# Shaping a minibinder against a phospholipase B-like protein

The starting design is a 64-residue minibinder with four beta strands. Its first strand pairs, backbone to backbone, with a strand of the target, a phospholipase B-like protein from Strongyloidea (possibly just one domain of it). Its other strands rest largely against the target's helices.

Target sequence: MLATWLASVLLITGLVSTTSEGKDERYTYSQMCIVERKLTVLHGFDCREQVAVAKWRNSVNASGWTFLEVETQSKYEPELQAYAAGVLSREVLHYHIQNTAEDYCKNFTQYCKRMNEFVGQNQDYIKEKLASTPRDDTYWSAVNRTYHQLTGLIDGYENRSITPGITYEMHPIL

Starting design: GKKLTLIIMLGKFQDKKTGETLTILIIIQILEDDDGDKEYTIQIYIKYNGKFFFFYFYFKIKKN

The two are predicted to dock like this:
């Protein structure tokens, strides 16, 4: 049952992505850039040191879905890539809410709060596992990246300062 | 290095008859290495009628 549901979700995701890329739909873009040694979110194309670029579209009236895709640059550390992707997902949603004159995140405030609480509730366990697991363990490296992504999402939502040269070890133990 | 792609799908639905709400957030990470091998992380958050569900999946697909 769950495997069948996941297969359906993956097929829908693939079909939607392929179909959307083949049509002239309105996409909104934002970028995570390094500007004068600071991580900065830009909405234009003038980005010399691009860490990541996000594109999104609102298909709520047609399907009930909002879609976001972030691509990052492989030359950066995976943890920074995940963090930047996290920040861009909150910044894009915040921008969309401002344009619709609705407090979109207000309806999802519990959702954002539950995500943060989930991370906090599991923090001690994740800290222990990351400390005792070899760095080349692919599963726990993926968990670490997910934690950095979630930290970036929270930072973007809370409009925290993002400064190059500050450690992005926002995971609970590293 | 390795390149990360993030896909987020956010759906919000309400049943007009019952007023029940369903919120689904799907987050997919795809990490691709230089050989074309891909690592998938899928998070699914579901909120329905005040209940919250979370699913986490991890798998790798090796390029032929």
């Amino acid at each position: 049952m769950l495997a069948t549901w996941l297969a359906s979700v993956l097929l829908i995701t693939g079909l939607v992505s392929t179909t959307s890329e083949g049509k002239d739909e309105r996409y909104t873009y934002s970028q995570m850039c390094i500007v004068e040694r600071k991580l900065t979110v830009l909405h234009g194309f003038d980005c010399r040191e691009q860490v990541a670029v996000a594109k999104w579209r609102n298909s709520v009236n047609a399907s009930g879905w909002t879609f976001l895709e972030v691509e990052t640059q492989s030359k950066y550390e995976p943890e920074l890539q995940a963090y930047a992707a996290g920040v861009l997902s909150r910044e894009v949603l915040h921008y969309h809410i401002q344009n619709t004159a609705e407090d979109y995140c207000k309806n999802f405030t519990q959702y954002c709060k539950r995500m943060n609480e989930f991370v906090g509730q599991n923090q001690d366990y994740i800290k222990e596992k990351l400390a005792s697991t070899p760095r080349d363990d692919t599963y726990w490296s993926a968990v670490n990246r997910t934690y950095h992504q979630l930290t970036g999402l929270i930072d973007g939502y809370e409009n925290r300062s993002i400064t190059p040269g500050i450690t992005y070890e926002m995971h609970p133990i590293l | 290095g390795k390149k990360l792609t993030l896909i987020i799908m956010l759906g919000k639905f309400q049943d007009k008859k019952t007023g029940e709400t369903l919120t689904i957030l799907i987050i997919i990470q795809i990490l691709e290495d230089d050989d074309g091998d891909k690592e998938y992380t899928i998070q699914i958050y579901i909120k329905y009628n005040g209940k919250f569900f979370f699913f986490y999946f991890y798998f790798k697909i090796k390029k032929n």

All structures and outcomes here are computer predictions, with no laboratory measurement behind them. Each step mutates the working design, the best so far, and its mutations carry forward only where stated. Mutated residues always belong to the binder.

## Step 1: Leu4Ala/Met9Ser/Phe13Tyr/Gln29Lys

Q: Leu4 sits against target Thr72, Gln81 and Ala82, Met9 and Phe13 lean on target Trp65, and Gln29 hydrogen-bonds to target Gln149. For predicted binding, is this variant an improvement or a regression?

A: A large regression, with no reliable placement on the target. Shrinking two hydrophobic side chains on the pairing strand may contribute, but the four effects cannot be separated.

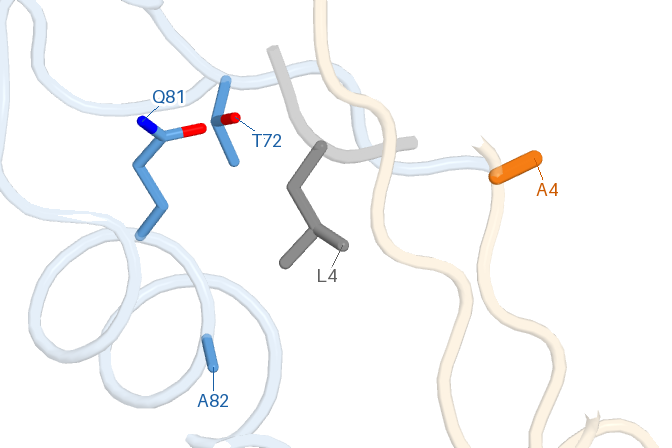
Leu4Ala, overlaid on the earlier pose near target Thr72, Gln81 and Ala82, with the old side chain gray, the new one orange and target residues blue. Dashes in these pictures mark polar contacts in a single prediction; the text counts only contacts that most of the models share.

## Step 2: Phe57Leu

Q: Phe57, on the fourth strand, touches the target's Leu2 and Leu6. After Phe57Leu, how well is the binder expected to bind?

A: Less well than before. Leucine reaches only target Leu6, suggesting that the larger ring is needed to span both.

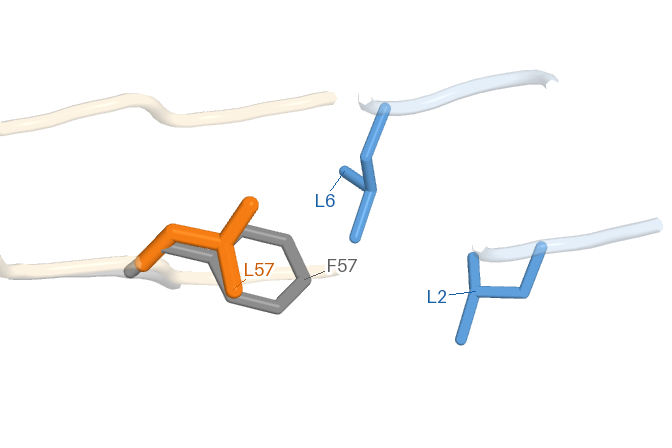
Phe57Leu beside target Leu2 and Leu6.

## Step 3: Lys3Arg/Tyr45Ile/Tyr58Glu

Q: Lys3 touches target Glu71, Tyr45 meets target Tyr111 and Met115, and Tyr58 lies on target Thr138, Tyr139 and Ala142. Are these mutations likely to harm binding?

A: Yes, they are predicted to be very harmful, leaving the binder's position uncertain. Removing two rings from the target's helices is a plausible, unproven cause.

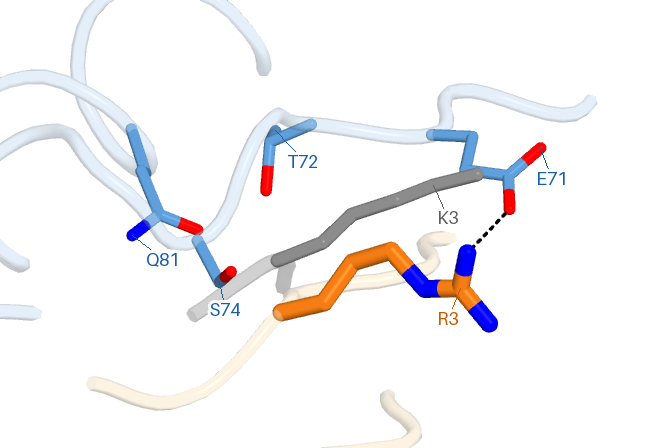
Lys3Arg near target Glu71, Thr72, Ser74 and Gln81.

## Step 4: Leu10Lys

Q: Leu10 pairs its backbone with target Thr66 and touches target Tyr104 and Phe108. Does Leu10Lys improve or worsen predicted binding?

A: It worsens it. The backbone pairing survives, but both aromatic contacts go. A long, charged side chain probably fits poorly here.

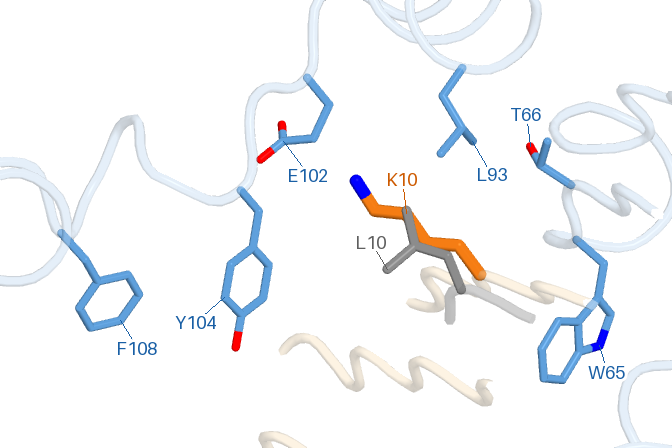
Leu10Lys with target Thr66, Tyr104 and Phe108.

## Step 5: Ile28Phe

Q: Ile28, on the second strand, rests on target Thr13. How well should the binder bind after Ile28Phe?

A: Probably far less well. The ring adds target Val9, but binder Tyr56 loses target Tyr139 and Val143. The extra bulk may disturb how the sheet sits.

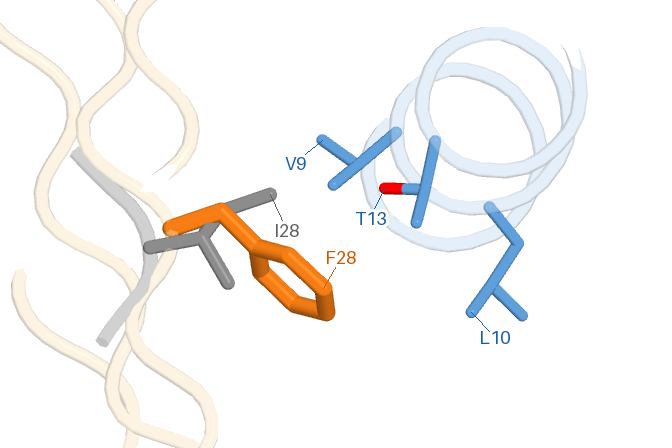
Ile28Phe against target Val9, Leu10 and Thr13.

## Step 6: Lys47His

Q: Lys47, on the third strand, only grazes target Gln110. Is Lys47His likely to harm binding?

A: No, it is likely beneficial, and it enters the working design. Histidine merely brushes target Thr100, while binder Ile8 and Leu25 gain target Leu93 and a few other contacts lapse. The benefit may therefore be indirect.

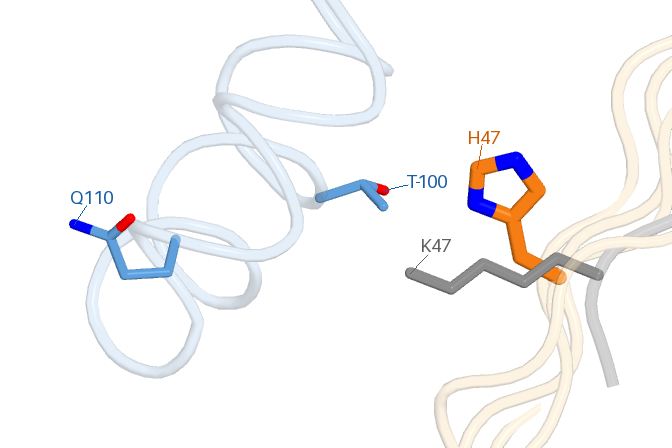
Lys47His near target Thr100 and Gln110.

## Step 7: Phe13Met/Leu25Val/Tyr40Ser/Phe59Asn

Q: Phe13 covers target Gly64 and Trp65, and Leu25 touches target Leu93; Tyr40 and Phe59 have no lasting target contact. Is this variant a predicted improvement or regression?

A: A large regression. The binder shifts, and none of the new residues holds the target. Lost hydrophobic contact at positions 13 and 25 could matter, as could changes within the binder's fold.

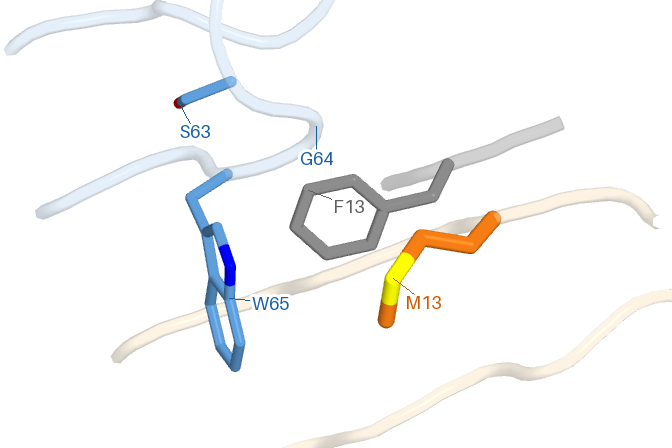
Phe13Met beside target Ser63, Gly64 and Trp65.

## Step 8: Lys3Met/Ile8Leu/Thr23Tyr/His47Asn

Q: Lys3 forms a salt bridge with target Glu71, Ile8 touches target Leu68 and Leu93, Thr23 meets target His96, and His47 skims target Thr100. How well is this variant expected to bind?

A: Far less well, and no dependable pose emerges. Methionine cannot form the salt bridge, and His47 is gone, but no single cause is isolated.

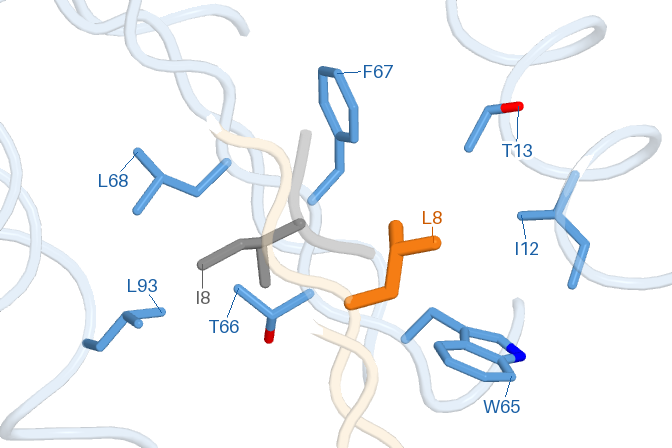
Ile8Leu among target Phe67, Leu68 and Leu93.

## Step 9: Ile7Lys

Q: Ile7, on the pairing strand, touches target Phe67. Is Ile7Lys likely to harm binding?

A: No, it is likely neutral, and the working design stays unchanged. Lysine lies against target Glu69 instead, apparently trading one contact for another of similar worth.

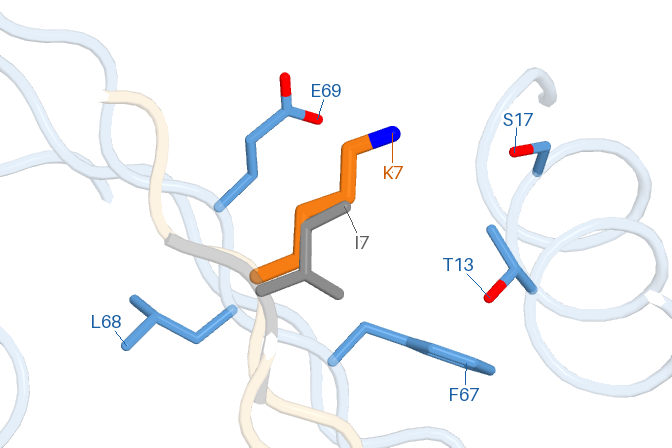
Ile7Lys near target Phe67 and Glu69.

## Step 10: Leu25Ile

Q: Leu25, on the second strand, reaches target Leu93. For predicted binding, is Leu25Ile an improvement or a regression?

A: A regression. Isoleucine only grazes target His96, and binder Ile8 also loses target Leu93. Like valine in step 7, it branches next to the backbone, a shape that may reach this surface poorly.

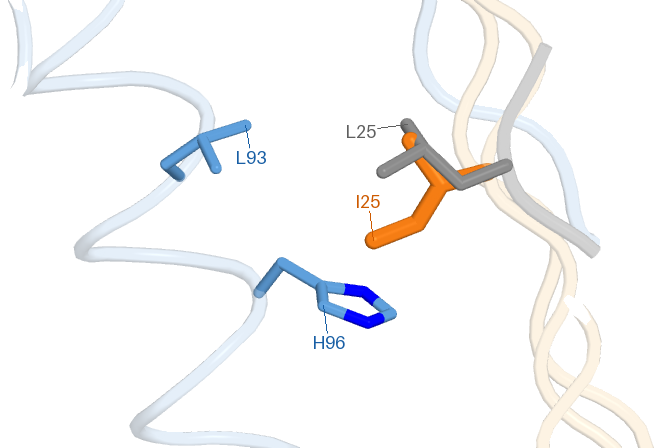
Leu25Ile with target Leu93 and His96.

## Step 11: Tyr56Lys

Q: Tyr56 lightly touches target Tyr139, Ala142, Val143 and Thr146. After Tyr56Lys, how well should the binder bind?

A: Probably less well. Lysine finds no stable partner, and binder Glu39 loses its salt bridge to target Arg145. This largely nonpolar patch seems to prefer a ring to a charge.

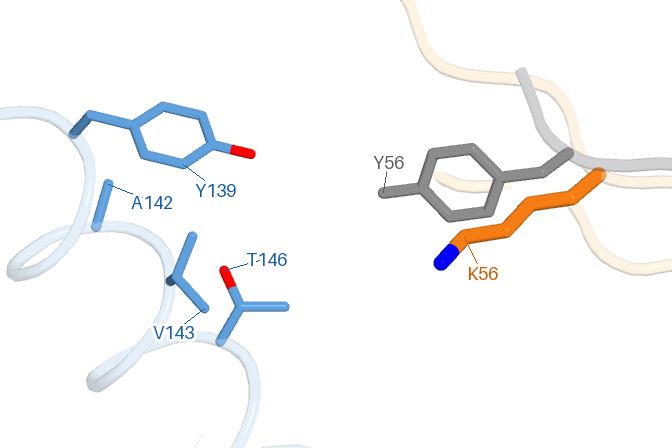
Tyr56Lys facing target Tyr139, Ala142, Val143 and Thr146.

## Step 12: Leu10Glu

Q: Leu10 now touches target His96, still pairing with target Thr66. Is Leu10Glu likely to harm binding?

A: Yes, it is likely harmful. Glutamate hydrogen-bonds to target His96, but the binder shifts and its Gln29 loses the bond to target Gln149. Like lysine, it may bring a charge this site accommodates badly.

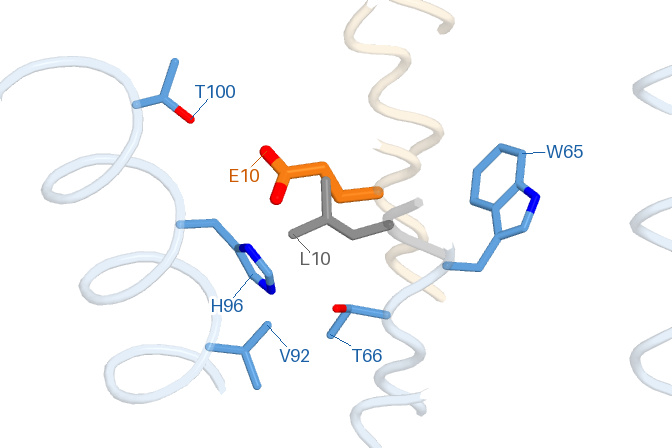
Leu10Glu near target Thr66, Val92 and His96.

## Step 13: Lys3Arg/Leu10Met/Glu39Ala/Tyr56His

Q: Lys3 and Glu39 form salt bridges with target Glu71 and Arg145, Leu10 touches target His96, and Tyr56 skims the target helix around Val143. Does this variant improve or worsen predicted binding?

A: It worsens it greatly. Arg3 and Met10 preserve their predecessors' contacts, whereas Ala39 and His56 hold nothing. That points toward the latter pair, without proving it.

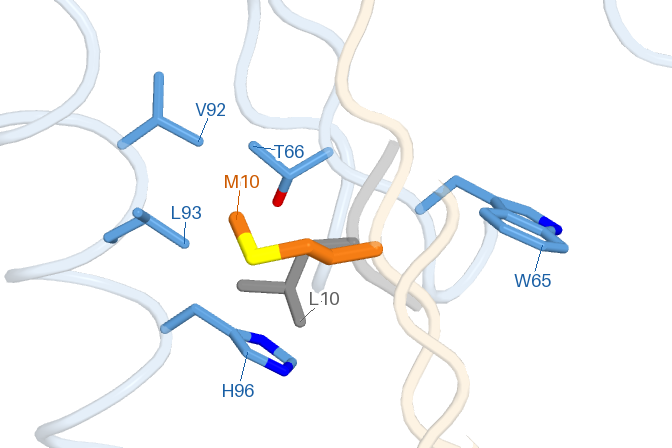
Leu10Met with target Thr66, Leu93 and His96.

## Step 14: Lys2Tyr/Ile8Tyr/Leu31Gln

Q: The backbone of Lys2 bonds to target Gln81, Ile8 touches target Leu68 and Leu93, and Leu31 leans on target Arg145. How well is this variant expected to bind?

A: Less well than before. Tyr2 adds target Arg145, Tyr8 adds target Ser89, and Gln31 hydrogen-bonds to target Arg145 and Gln149. Yet the pose moves and binder Leu25 loses target Leu93, perhaps crowded out by Tyr8.

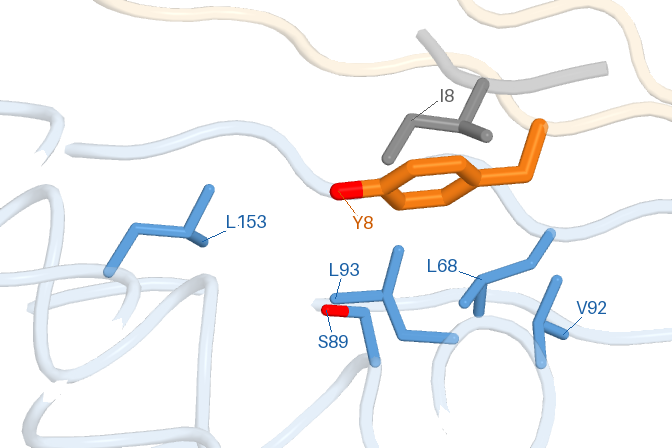
Ile8Tyr among target Leu68, Ser89, Val92 and Leu93.

## Step 15: Leu4Ile/Ile8Thr/Leu10Arg/Tyr56Phe

Q: Leu4, Ile8 and Leu10 pair with target Thr72, Leu68 and Thr66, while Tyr56 brushes the target helix around Val143. Are these mutations likely to harm binding?

A: Yes, the predicted harm is large, and the binder cannot be placed reliably. A charge at position 10 echoes steps 4 and 12, though any of the four could contribute.

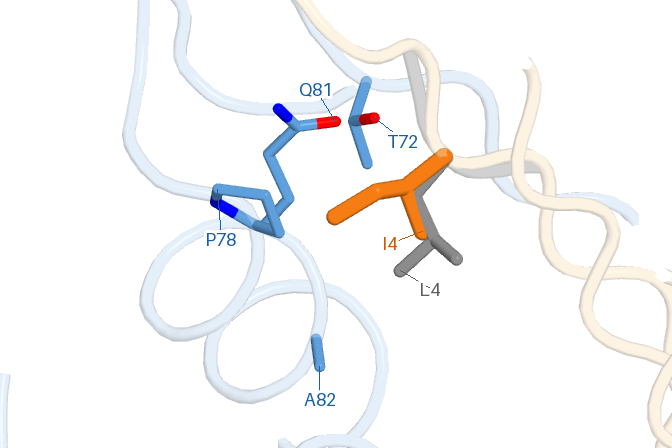
Leu4Ile, overlaid on the earlier pose near target Thr72, Gln81 and Ala82.

## Step 16: Leu10Ser/Leu22Ile/Phe53Tyr

Q: Leu10 touches target His96; Leu22 and Phe53 have no consistent target contact. For predicted binding, is this variant an improvement or a regression?

A: An improvement, and all three mutations join the working design. Ser10 hydrogen-bonds to target His96, binder Lys12 and Thr23 reach target Asn99, and Thr23 bonds to target Thr100. Small, uncharged serine may let this helix come closer, though Ile22 and Tyr53, still without target contacts, could help through the fold.

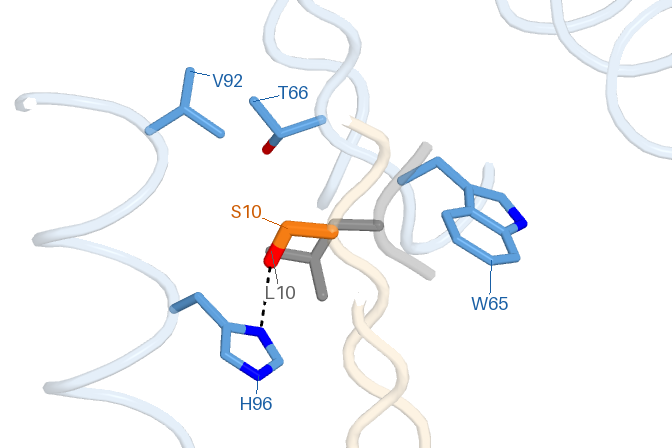
Leu10Ser beside target Thr66, Val92 and His96.

## Step 17: Ile7Lys/Thr23Ile/Lys51Phe/Phe54Met

Q: Ile7 touches target Phe67 and Thr23 meets target Asn99 and Thr100, while Lys51 and Phe54 currently hold no steady contact. How well should this variant bind?

A: Probably better, and all four mutations are kept. Lys7 meets target Glu69, and Ile23 gives up a hydrogen bond but extends to target Tyr104. The backbone of Phe51 bonds to target Tyr111, and Met54 touches target Phe118. Since Ile7Lys alone was neutral earlier, the gain plausibly comes from the others fitting these aromatic residues.

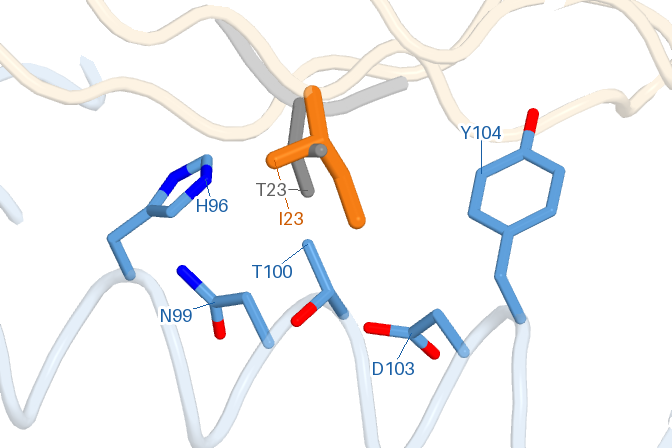
Thr23Ile against target Asn99, Thr100 and Tyr104.

## Step 18: Tyr48Phe

Q: Tyr48, on the third strand, just reaches target Tyr104. Is Tyr48Phe likely to harm binding?

A: No, it is likely neutral, and it is not adopted. Phenylalanine makes the same faint contact, so the hydroxyl seems dispensable.

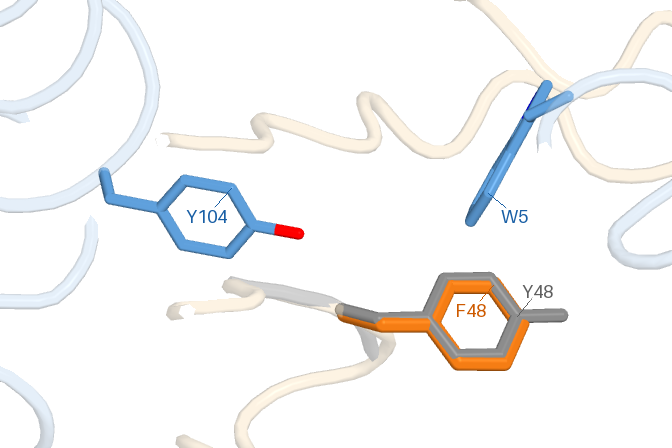
Tyr48Phe near target Trp5 and Tyr104.

## Step 19: Leu4Met

Q: Leu4 pairs with target Thr72, bonds through its backbone to target Gln81 and touches target Ala82. Is Leu4Met a predicted improvement or regression?

A: Neither; it performs on par, and leucine stays. Methionine keeps the pairing and reaches target Gln149 while losing Gln81 and Ala82, apparently an even exchange.

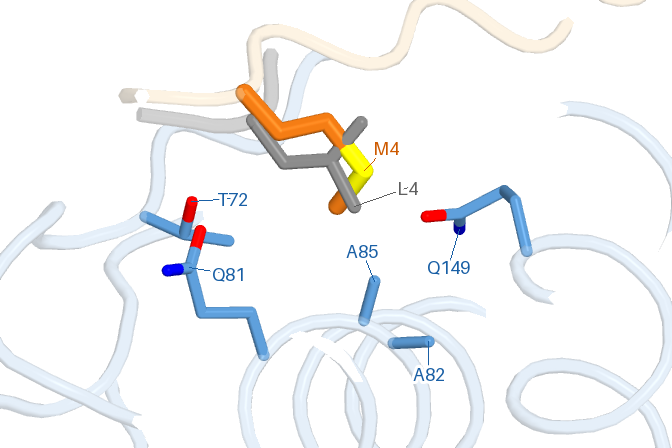
Leu4Met among target Thr72, Gln81, Ala82 and Gln149.

## The resulting design

The best design comes from step 17 and carries Ile7Lys/Leu10Ser/Leu22Ile/Thr23Ile/Lys47His/Lys51Phe/Phe53Tyr/Phe54Met. It is predicted to bind far better than the starting design, with a confidently modelled interface.

Final design: GKKLTLKIMSGKFQDKKTGETIIILIIIQILEDDDGDKEYTIQIYIHYNGFFYMFYFYFKIKKN

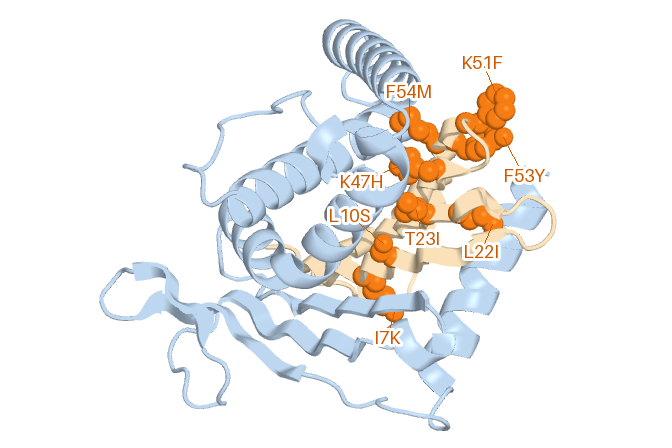
The final complex, with the target pale blue, the binder pale orange and side chains that differ from the start as orange spheres.

## What this target wants

The predictions favor a binder that extends the target's sheet, with binder positions 4, 6, 8, 10 and 12 pairing along the target strand from Thr72 to Gly64. Position 4 accepts leucine or methionine, and position 7 isoleucine or lysine. The best design keeps Ile8 against the target's hydrophobic Leu68, Val92, Leu93 and Leu153, with Met9 and Phe13 on target Trp65. Small, uncharged Ser10 faces target His96.

Against the helices, the predictions favor leucine at binder position 25 and histidine at 47, which ends up hydrogen-bonded to target Tyr111. Nonpolar Ile23, Phe52 and Met54 cover the target's aromatic stretch from Tyr104 to Phe118, and Tyr56 and Tyr58 lie along target Thr138 to Thr146. Binder Lys3, Lys12 and Glu39 form salt bridges with target Glu71, Asp103 and Arg145, and Gln29 bonds to target Gln149, though none of these is tested alone.

The predictions disfavor a charge at binder position 10, lysine at 56, branching next to the backbone at 25, a bulky ring at 28 and trading the ring at 57 for leucine. New contacts offer little predicted benefit when they displace the rest of the sheet.